# A minibinder against a DUF3263 domain-containing protein

The target is a DUF3263 domain-containing protein from Actinomycetota.

Target sequence: MTDLDTVPLTDRDRAILDFERSWWTRGGVKETAIGEELELSASRYYALLAEIMDMPAAMDHDPLLVRRLRRLRDARRRSRAAGAEAARDADAGGRP

Starting binder: SVKEYIYYLREKLIEESKDLNDDEIIDKFVEYAQELVQKKKANKEDLEEYYEIAKEVMEEIGVSDETAKEIDEELKQMIKPISQ

Predicted starting complex, target first:
């Protein structure tokens, strides 16, 4: 049965998750390694990662990583929503 | 200087945790472990020392058992692939 909840990870999905788990063991700049190892722009990588982390198959592949990524995103969204409300009050004049 | 930085992280983690919820605390512990390896060239022994410091900090700041277990699992998983 191949409904959305059971869609398997593609090879690229797995490579992205595995890179996110292990990138810190490398020297150098993460975004440069993304281009060299995955042939993705940094912006494309993060967009794909955001989609992948919501897949049930991603949770099956690396539950610790996926739980941490989801928690961080949710915390940042909550913090940004609160900060955006405060910033609108203080930052009504627009950008510098 | 890696050992000195690990000593410094003890106080830094305690101070920063005052402004963070448990989920953010987990991320902070993991981020410092990554920094130690990536930027400070910490070896496995250094990360094991950091892990001991992290346990002391968790007791001091009073994280929940569930949060402590999560940090423990994350740090153990990070130490495992560092062979030396």
């Amino acid at each position: 049965m191949t409904d959305l909840d059971t869609v398997p990870l593609t090879d690229r999905d797995r490579a992205i998750l595995d890179f996110e788990r292990s990138w810190w063991t490398r020297g150098g700049v993460k975004e440069t390694a993304i281009g060299e190892e995955l042939e993705l722009s940094a912006s494309r990588y993060y967009a794909l990662l955001a989609e992948i982390m919501d897949m049930p198959a991603a949770m099956d592949h690396d539950p610790l990583l996926v739980r941490r990524l989801r928690r961080l995103r949710d915390a940042r969204r909550r913090s940004r929503a609160a900060g955006a409300e405060a910033a609108r009050d203080a930052d009504a004049g627009g950008r510098p | 200087s890696v050992k000195e930085y690990i000593y410094y992280l003890r106080e830094k983690l305690i101070e920063e945790s005052k402004d963070l919820n448990d989920d953010e605390i987990i991320d902070k512990f993991v981020e410092y472990a990554q920094e130690l390896v990536q930027k400070k060239k910490a070896n496995k022994e250094d990360l094991e020392e950091y892990y001991e410091i992290a346990k002391e900090v968790m007791e001091e700041i009073g994280v929940s058992d569930e949060t402590a277990k999560e940090i423990d699992e994350e740090l153990k998983q990070m130490i495992k692939p560092i062979s030396q």

Every effect reported here rests on a model of the complex, so structures and outcomes alike are computed, not measured.

## Helix 4 beside target L64

Trial 1 makes the mutation E74R in helix 4 of the binder, where E74 rests against target L64 and forms a salt bridge with target R68. The variant is predicted to underperform the running best, which is the starting design. The model cannot place it on the target with confidence. A likely cause is that a positive side chain now faces an arginine-rich helix.

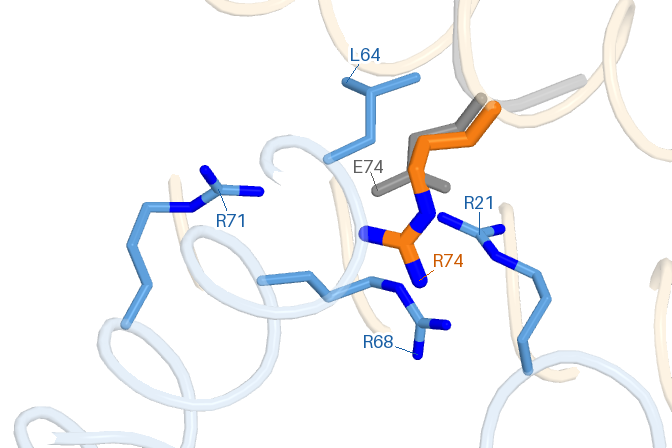
E74R laid onto the earlier design's pose near target R21, L64, R68 and R71, with the old side chain gray, the new one orange and target residues blue. Only one of the repeated predictions is pictured each time, with dashes for its possible hydrogen bonds; only those that persist from model to model count as bonds in the text.

Trial 2 is Q77Y, one turn further along. Binder Q77 hydrogen-bonds to target R21 and touches target L64. Edited this way, the binder is expected to bind about as strongly as the running best, and Q77 stays. The tyrosine keeps the hydrogen bond and leans on R21 in place of L64, apparently an even trade.

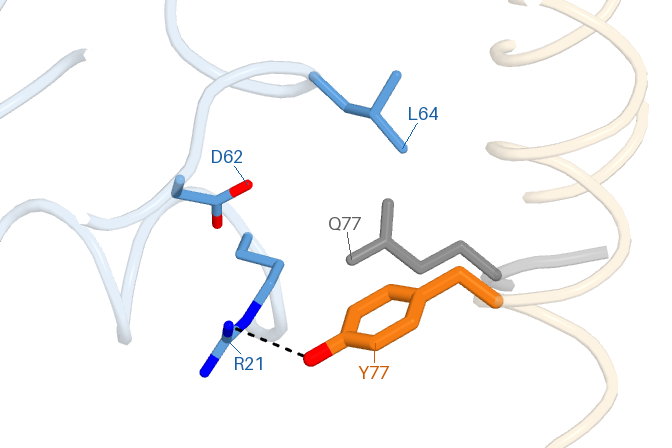
Q77Y with target R21, D62 and L64.

## The target's R26–G28 loop

Trial 3 is Q38E in binder helix 2, where Q38 hydrogen-bonds to the backbone of target G28. This variant's predicted binding is weaker than that of the running best, and no reliable pose emerges. Glutamate is nearly the same shape as glutamine, but it is charged and cannot donate a hydrogen bond, which may make it a poor partner for the loop's carbonyls.

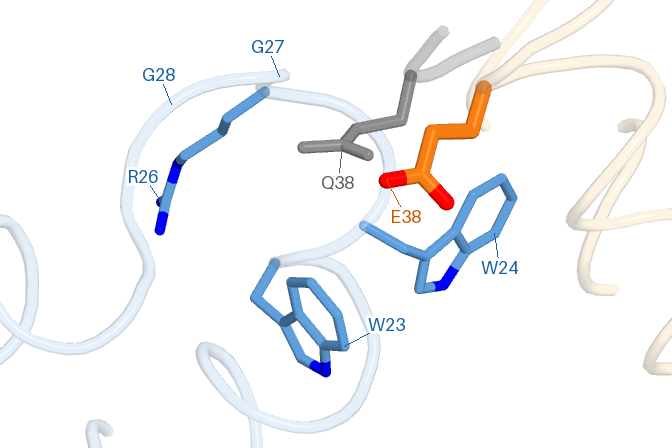
Q38E with target W23, W24, R26, G27 and G28.

Trial 4 is Q38H/E74Q, replacing the glutamine bonded to target G28 and the glutamate that meets target L64 and R68. With this pair, the binder's modelled hold tightens, and the variant becomes the running best. H38 lies against target W23, W24 and G27 and hydrogen-bonds to the backbone of R26 and G28. Q74 gives up the salt bridge but still touches L64 and R68, and adds a hydrogen bond to the L64 backbone. Both new side chains can donate hydrogen bonds, and histidine also offers the tryptophans a flat ring. Either mutation or both could account for the gain.

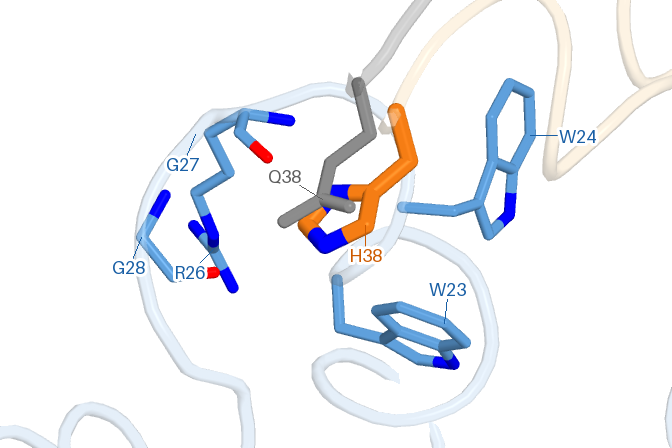
Q38H with target W23, W24, R26, G27 and G28.

## Target W24 and the arginine-rich helix

Trial 5 is V30D/Q34L in helix 2. Binder V30 sits against target R68, and Q34 against target W24. The variant is predicted to fall far short of the running best, and its position on the target is uncertain. Aspartate beside arginine and leucine beside tryptophan both sound reasonable. However, R68 may need a nonpolar surface at position 30, or the site may need a neutral polar group at 34. The pair cannot separate these explanations.

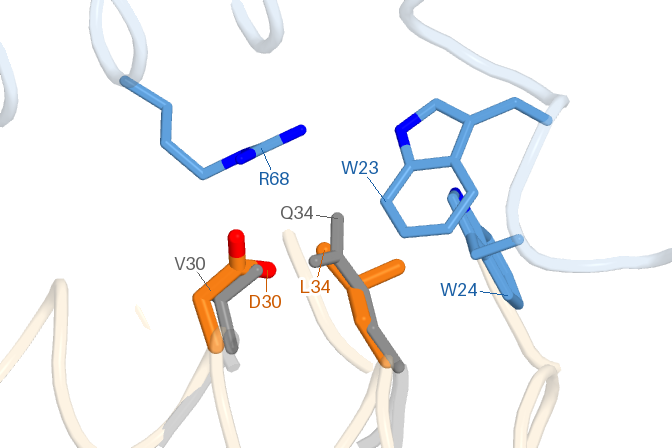
V30D/Q34L laid onto the earlier design's pose, with target W23, W24 and R68.

Trial 6 is E70S. Binder E70, in helix 4, forms salt bridges with target R67 and R71 and also lies along R71. With serine here, the binder is expected to bind much less strongly, and the model finds no convincing arrangement. Serine has neither the charge nor the reach to link two arginines, which suggests that this link anchors the helix.

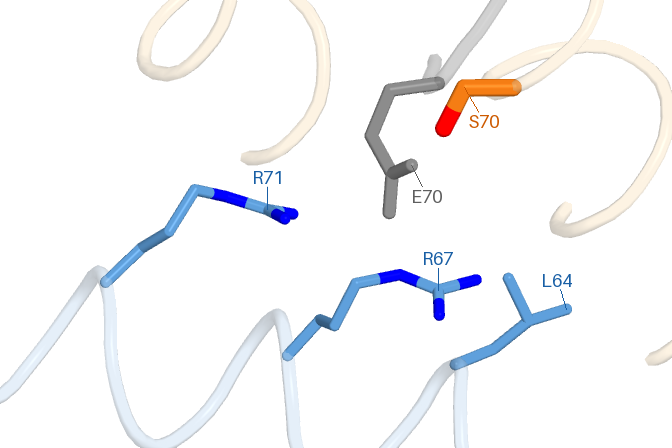
E70S with target L64, R67 and R71.

Trial 7 is H38A/Q74E. Binder H38 contacts the target's two tryptophans and the adjoining loop, while Q74 contacts target L64 and R68. Computed binding is weaker than that of the running best. A38 still touches W24 and G27, and its backbone bonds to those of W24 and G28, but it misses W23 and R26. E74 restores the R68 salt bridge and loses L64. Elsewhere, binder Q34 picks up target W23, while binder D23 and I26 lose touch with target R71 and binder E70 loses its bridge to target R67. The restored charge pair evidently does not make up for the losses, though neither mutation can be blamed alone.

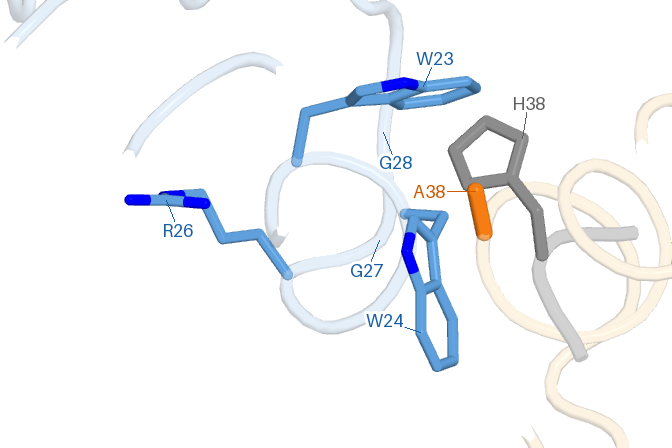
H38A with target W23, W24, R26, G27 and G28.

Trial 8 is P81I, near the end of helix 4, where the binder's proline makes no lasting contact with the target. With P81I, the predicted hold tightens greatly, and this becomes the running best. I81 packs against target R21 and W24, and binder Q34 gains a contact with target W23. The branched hydrophobic side chain probably covers tryptophan surface that proline left unused. Removing proline may also steady the end of the helix.

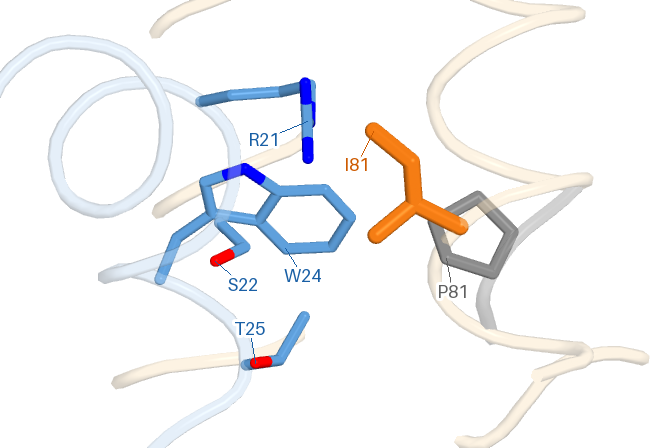
P81I with target R21, S22, W24 and T25.

Trial 9 is D23E/E70Y. Binder D23 touches target R71 and pairs with target R78, while E70 bridges target R67 and R71. The variant is predicted to underperform the running best by a wide margin. E23 takes over the bridges to R67 and R71 and leaves R78, while Y70 packs against L64 and R67 and bonds to the L64 backbone. Three other contacts disappear: binder I26 with target R71, binder Q34 with target W23, and binder E73 with target R67. Together with E70S, this suggests that the acid at 70 is hard to replace, although D23E may share the cost.

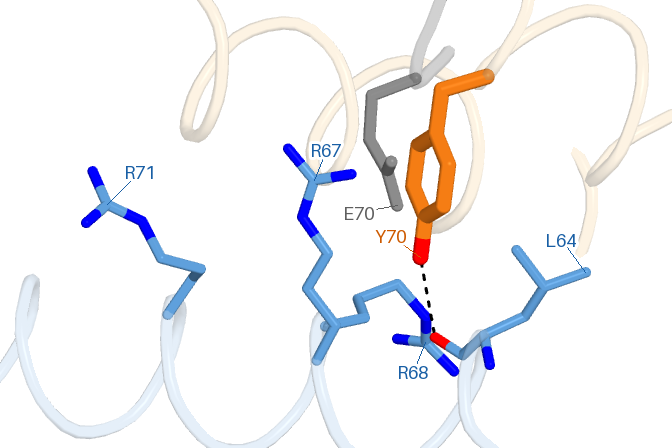
E70Y with target L64, R67, R68 and R71.

## Around target R67 and R68

Trial 10 is E73L, which removes the binder's salt bridge from position 73 to target R67. The edited binder is expected to bind just as strongly, and the mutation is not carried forward. L73 rests on target L64, so a hydrophobic contact seems to offset the lost charge pair.

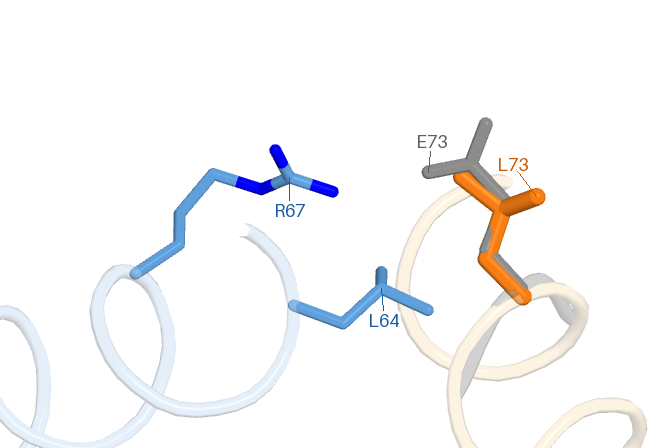
E73L with target L64 and R67.

Trial 11 is E31D in helix 2, where binder E31 has no consistent partner on the target. This variant's modelled binding is stronger than that of the running best, which it replaces. D31 forms a salt bridge with target R68, perhaps because the shorter side chain holds its carboxylate in a better place. Other contacts shift too. Binder E24 takes over target R78 from binder D23, and binder D27 settles against target R71. Binder Q34 and Q74 lose their packing with target W23 and R68, respectively.

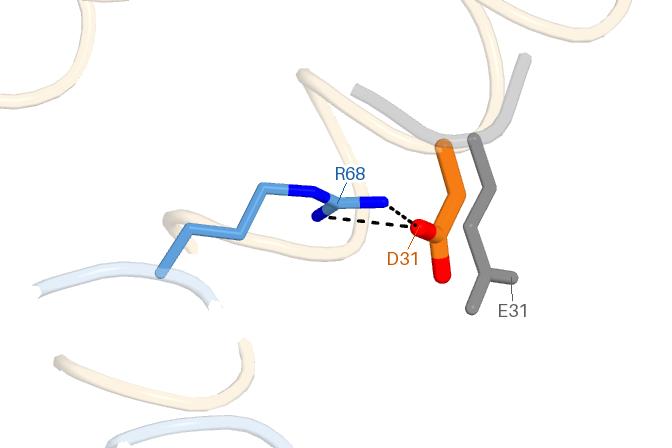
E31D with target R68.

Trial 12 is V30A/Q34K. Binder V30 supports target R68, while Q34 lies on target W24 and now also hydrogen-bonds to R68. With these mutations, the computed hold loosens sharply. A30 only grazes R68, and K34 keeps W24 but brings a positive charge close to R68. Binder E24 loses its bridge to target R78, and binder D27 its packing on target R71. Lost packing and charge repulsion are both plausible causes.

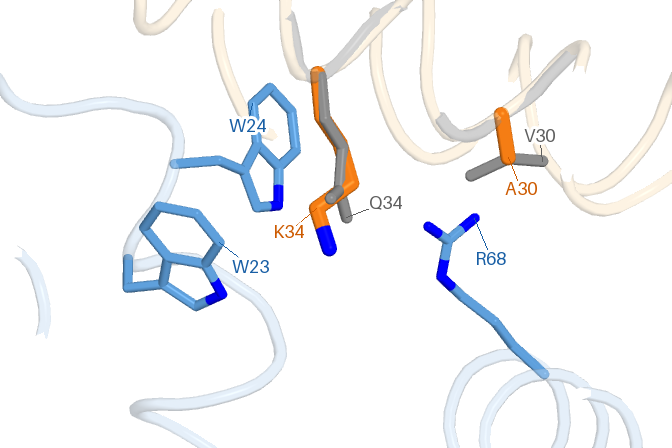
V30A/Q34K with target W23, W24 and R68.

Trial 13 is Q74D. Binder Q74 packs against target L64 and hydrogen-bonds to its backbone. The variant is predicted to perform far below the running best. D74 leaves L64 for a salt bridge with target R71, and binder H38 gains a backbone bond to target W24. Meanwhile binder E70, E24 and D27 lose contacts with target R67, R78 and R71, respectively. Aspartate is probably too short to do glutamine's job, and it may draw the arginines out of their arrangement. Since arginine also fared poorly here, fit to L64 seems to matter more than simply having a charge.

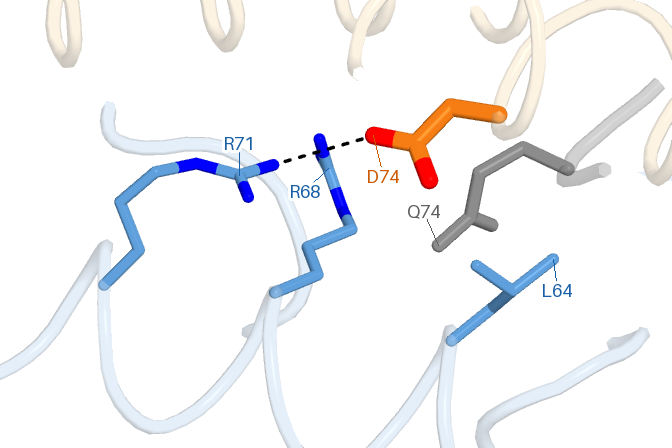
Q74D with target L64, R68 and R71.

Trial 14 is D31M, replacing the binder aspartate paired with target R68. So edited, the binder is expected to bind less strongly. M31 finds no stable partner. Binder D23 gains bridges to target R71 and R78, and binder Q74 touches target R68 again, but binder E24 loses R78 and binder D27 loses R71. Neither methionine nor the original glutamate engages R68, which points to a need for both negative charge and short length.

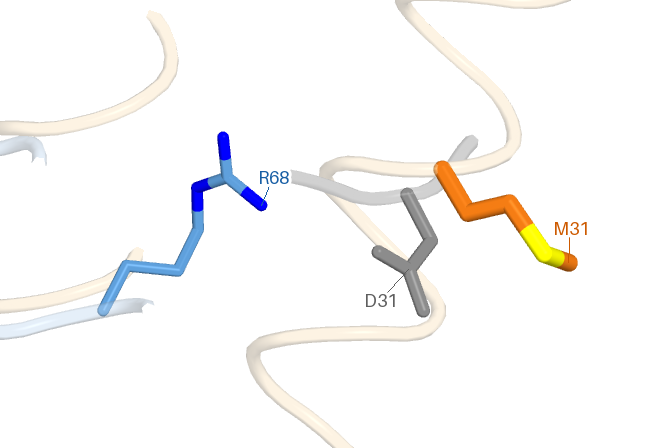
D31M with target R68.

Trial 15 is E73M. In the running best, binder E73 touches target L64 as well as pairing with target R67. Predicted binding is on par with that of the running best, so E73 stays. Like leucine, methionine contacts only L64, again suggesting that this salt bridge is dispensable.

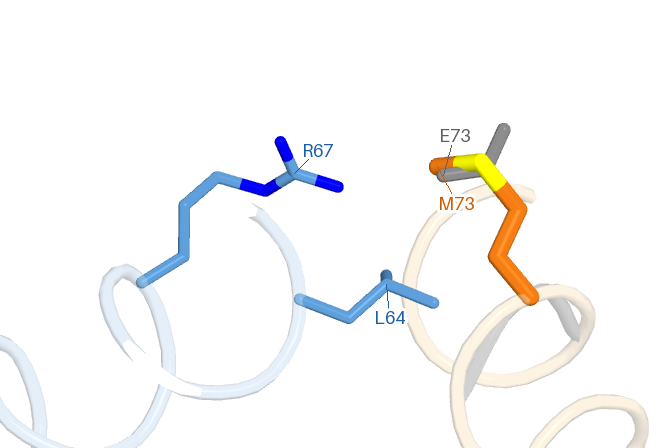
E73M with target L64 and R67.

## The binder loop near target R78

Trial 16 is N21G/E73L. Binder N21, in the loop before helix 2, just brushes target R78, and E73 meets target L64 and R67. With the pair, the modelled hold is essentially unchanged, and neither mutation is kept. G21 makes no steady contact, while L73 sits on L64. The faint contact at 21 appears to contribute little.

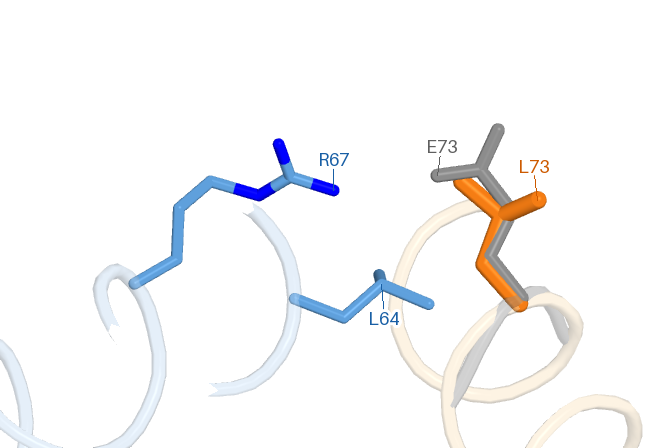
E73L with target L64 and R67.

Trial 17 is N21T, changing the same binder asparagine at the edge of target R78. The variant is predicted to perform like the running best and is not kept. T21 also only skims R78, as fits a position on the rim of the interface.

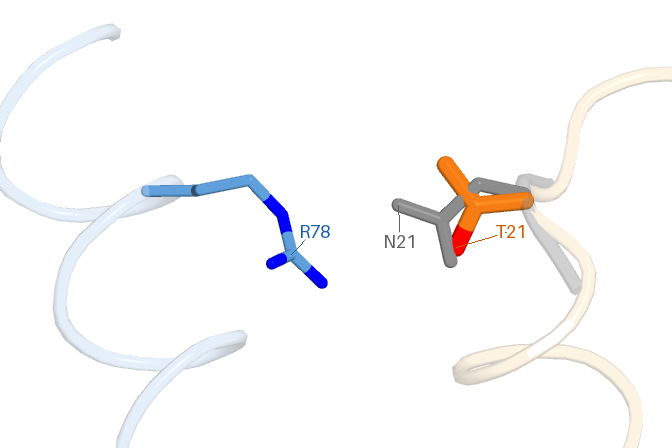
N21T with target R78.

## The assembled interface

The best design overall comes from trial 11 and carries E31D/Q38H/E74Q/P81I. It is predicted to bind far better than the starting design, and its interface is modelled with confidence.

Final binder: SVKEYIYYLREKLIEESKDLNDDEIIDKFVDYAQELVHKKKANKEDLEEYYEIAKEVMEEIGVSDETAKEIDEQLKQMIKIISQ

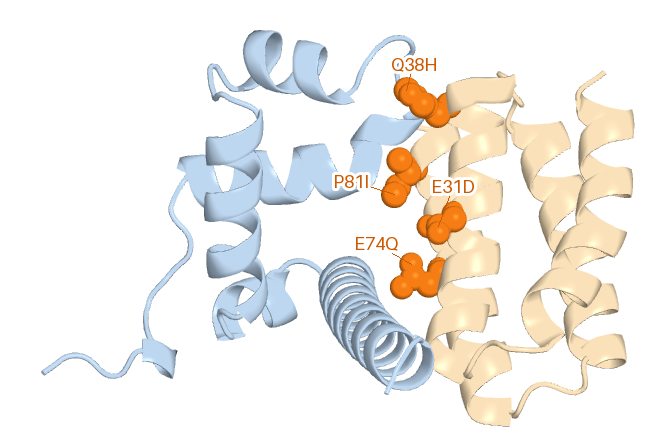
The final complex, with the target pale blue, the binder pale orange and the side chains that differ from the start as orange spheres.

The predictions favor a binder that serves two surfaces with helices 2 and 4. The target's arginine-rich helix calls for well-placed acids: binder E70 between target R67 and R71, a short aspartate at 31 for R68, D27 for R68 and R71, and E24 for R78. Of these, only 70 and 31 were varied. The patch around target W24 favors packing, with isoleucine at binder position 81 joining V37 and M78. Histidine suits position 38, where it meets both tryptophans and the loop backbone, and glutamine suits 74, beside target L64, though those two were only introduced together.

The predictions also favor keeping binder V30 and Q34, since both paired replacements cost a great deal. They argue against removing the acid at 70 or 31, placing arginine or aspartate at 74, or putting glutamate at 38. Binder positions 21, 73 and 77 tolerate the substitutions tried. Although the target is rich in arginine, extra negative charge is not favored everywhere: an acid appears to help only where it reaches its partner without displacing packing or backbone hydrogen bonds.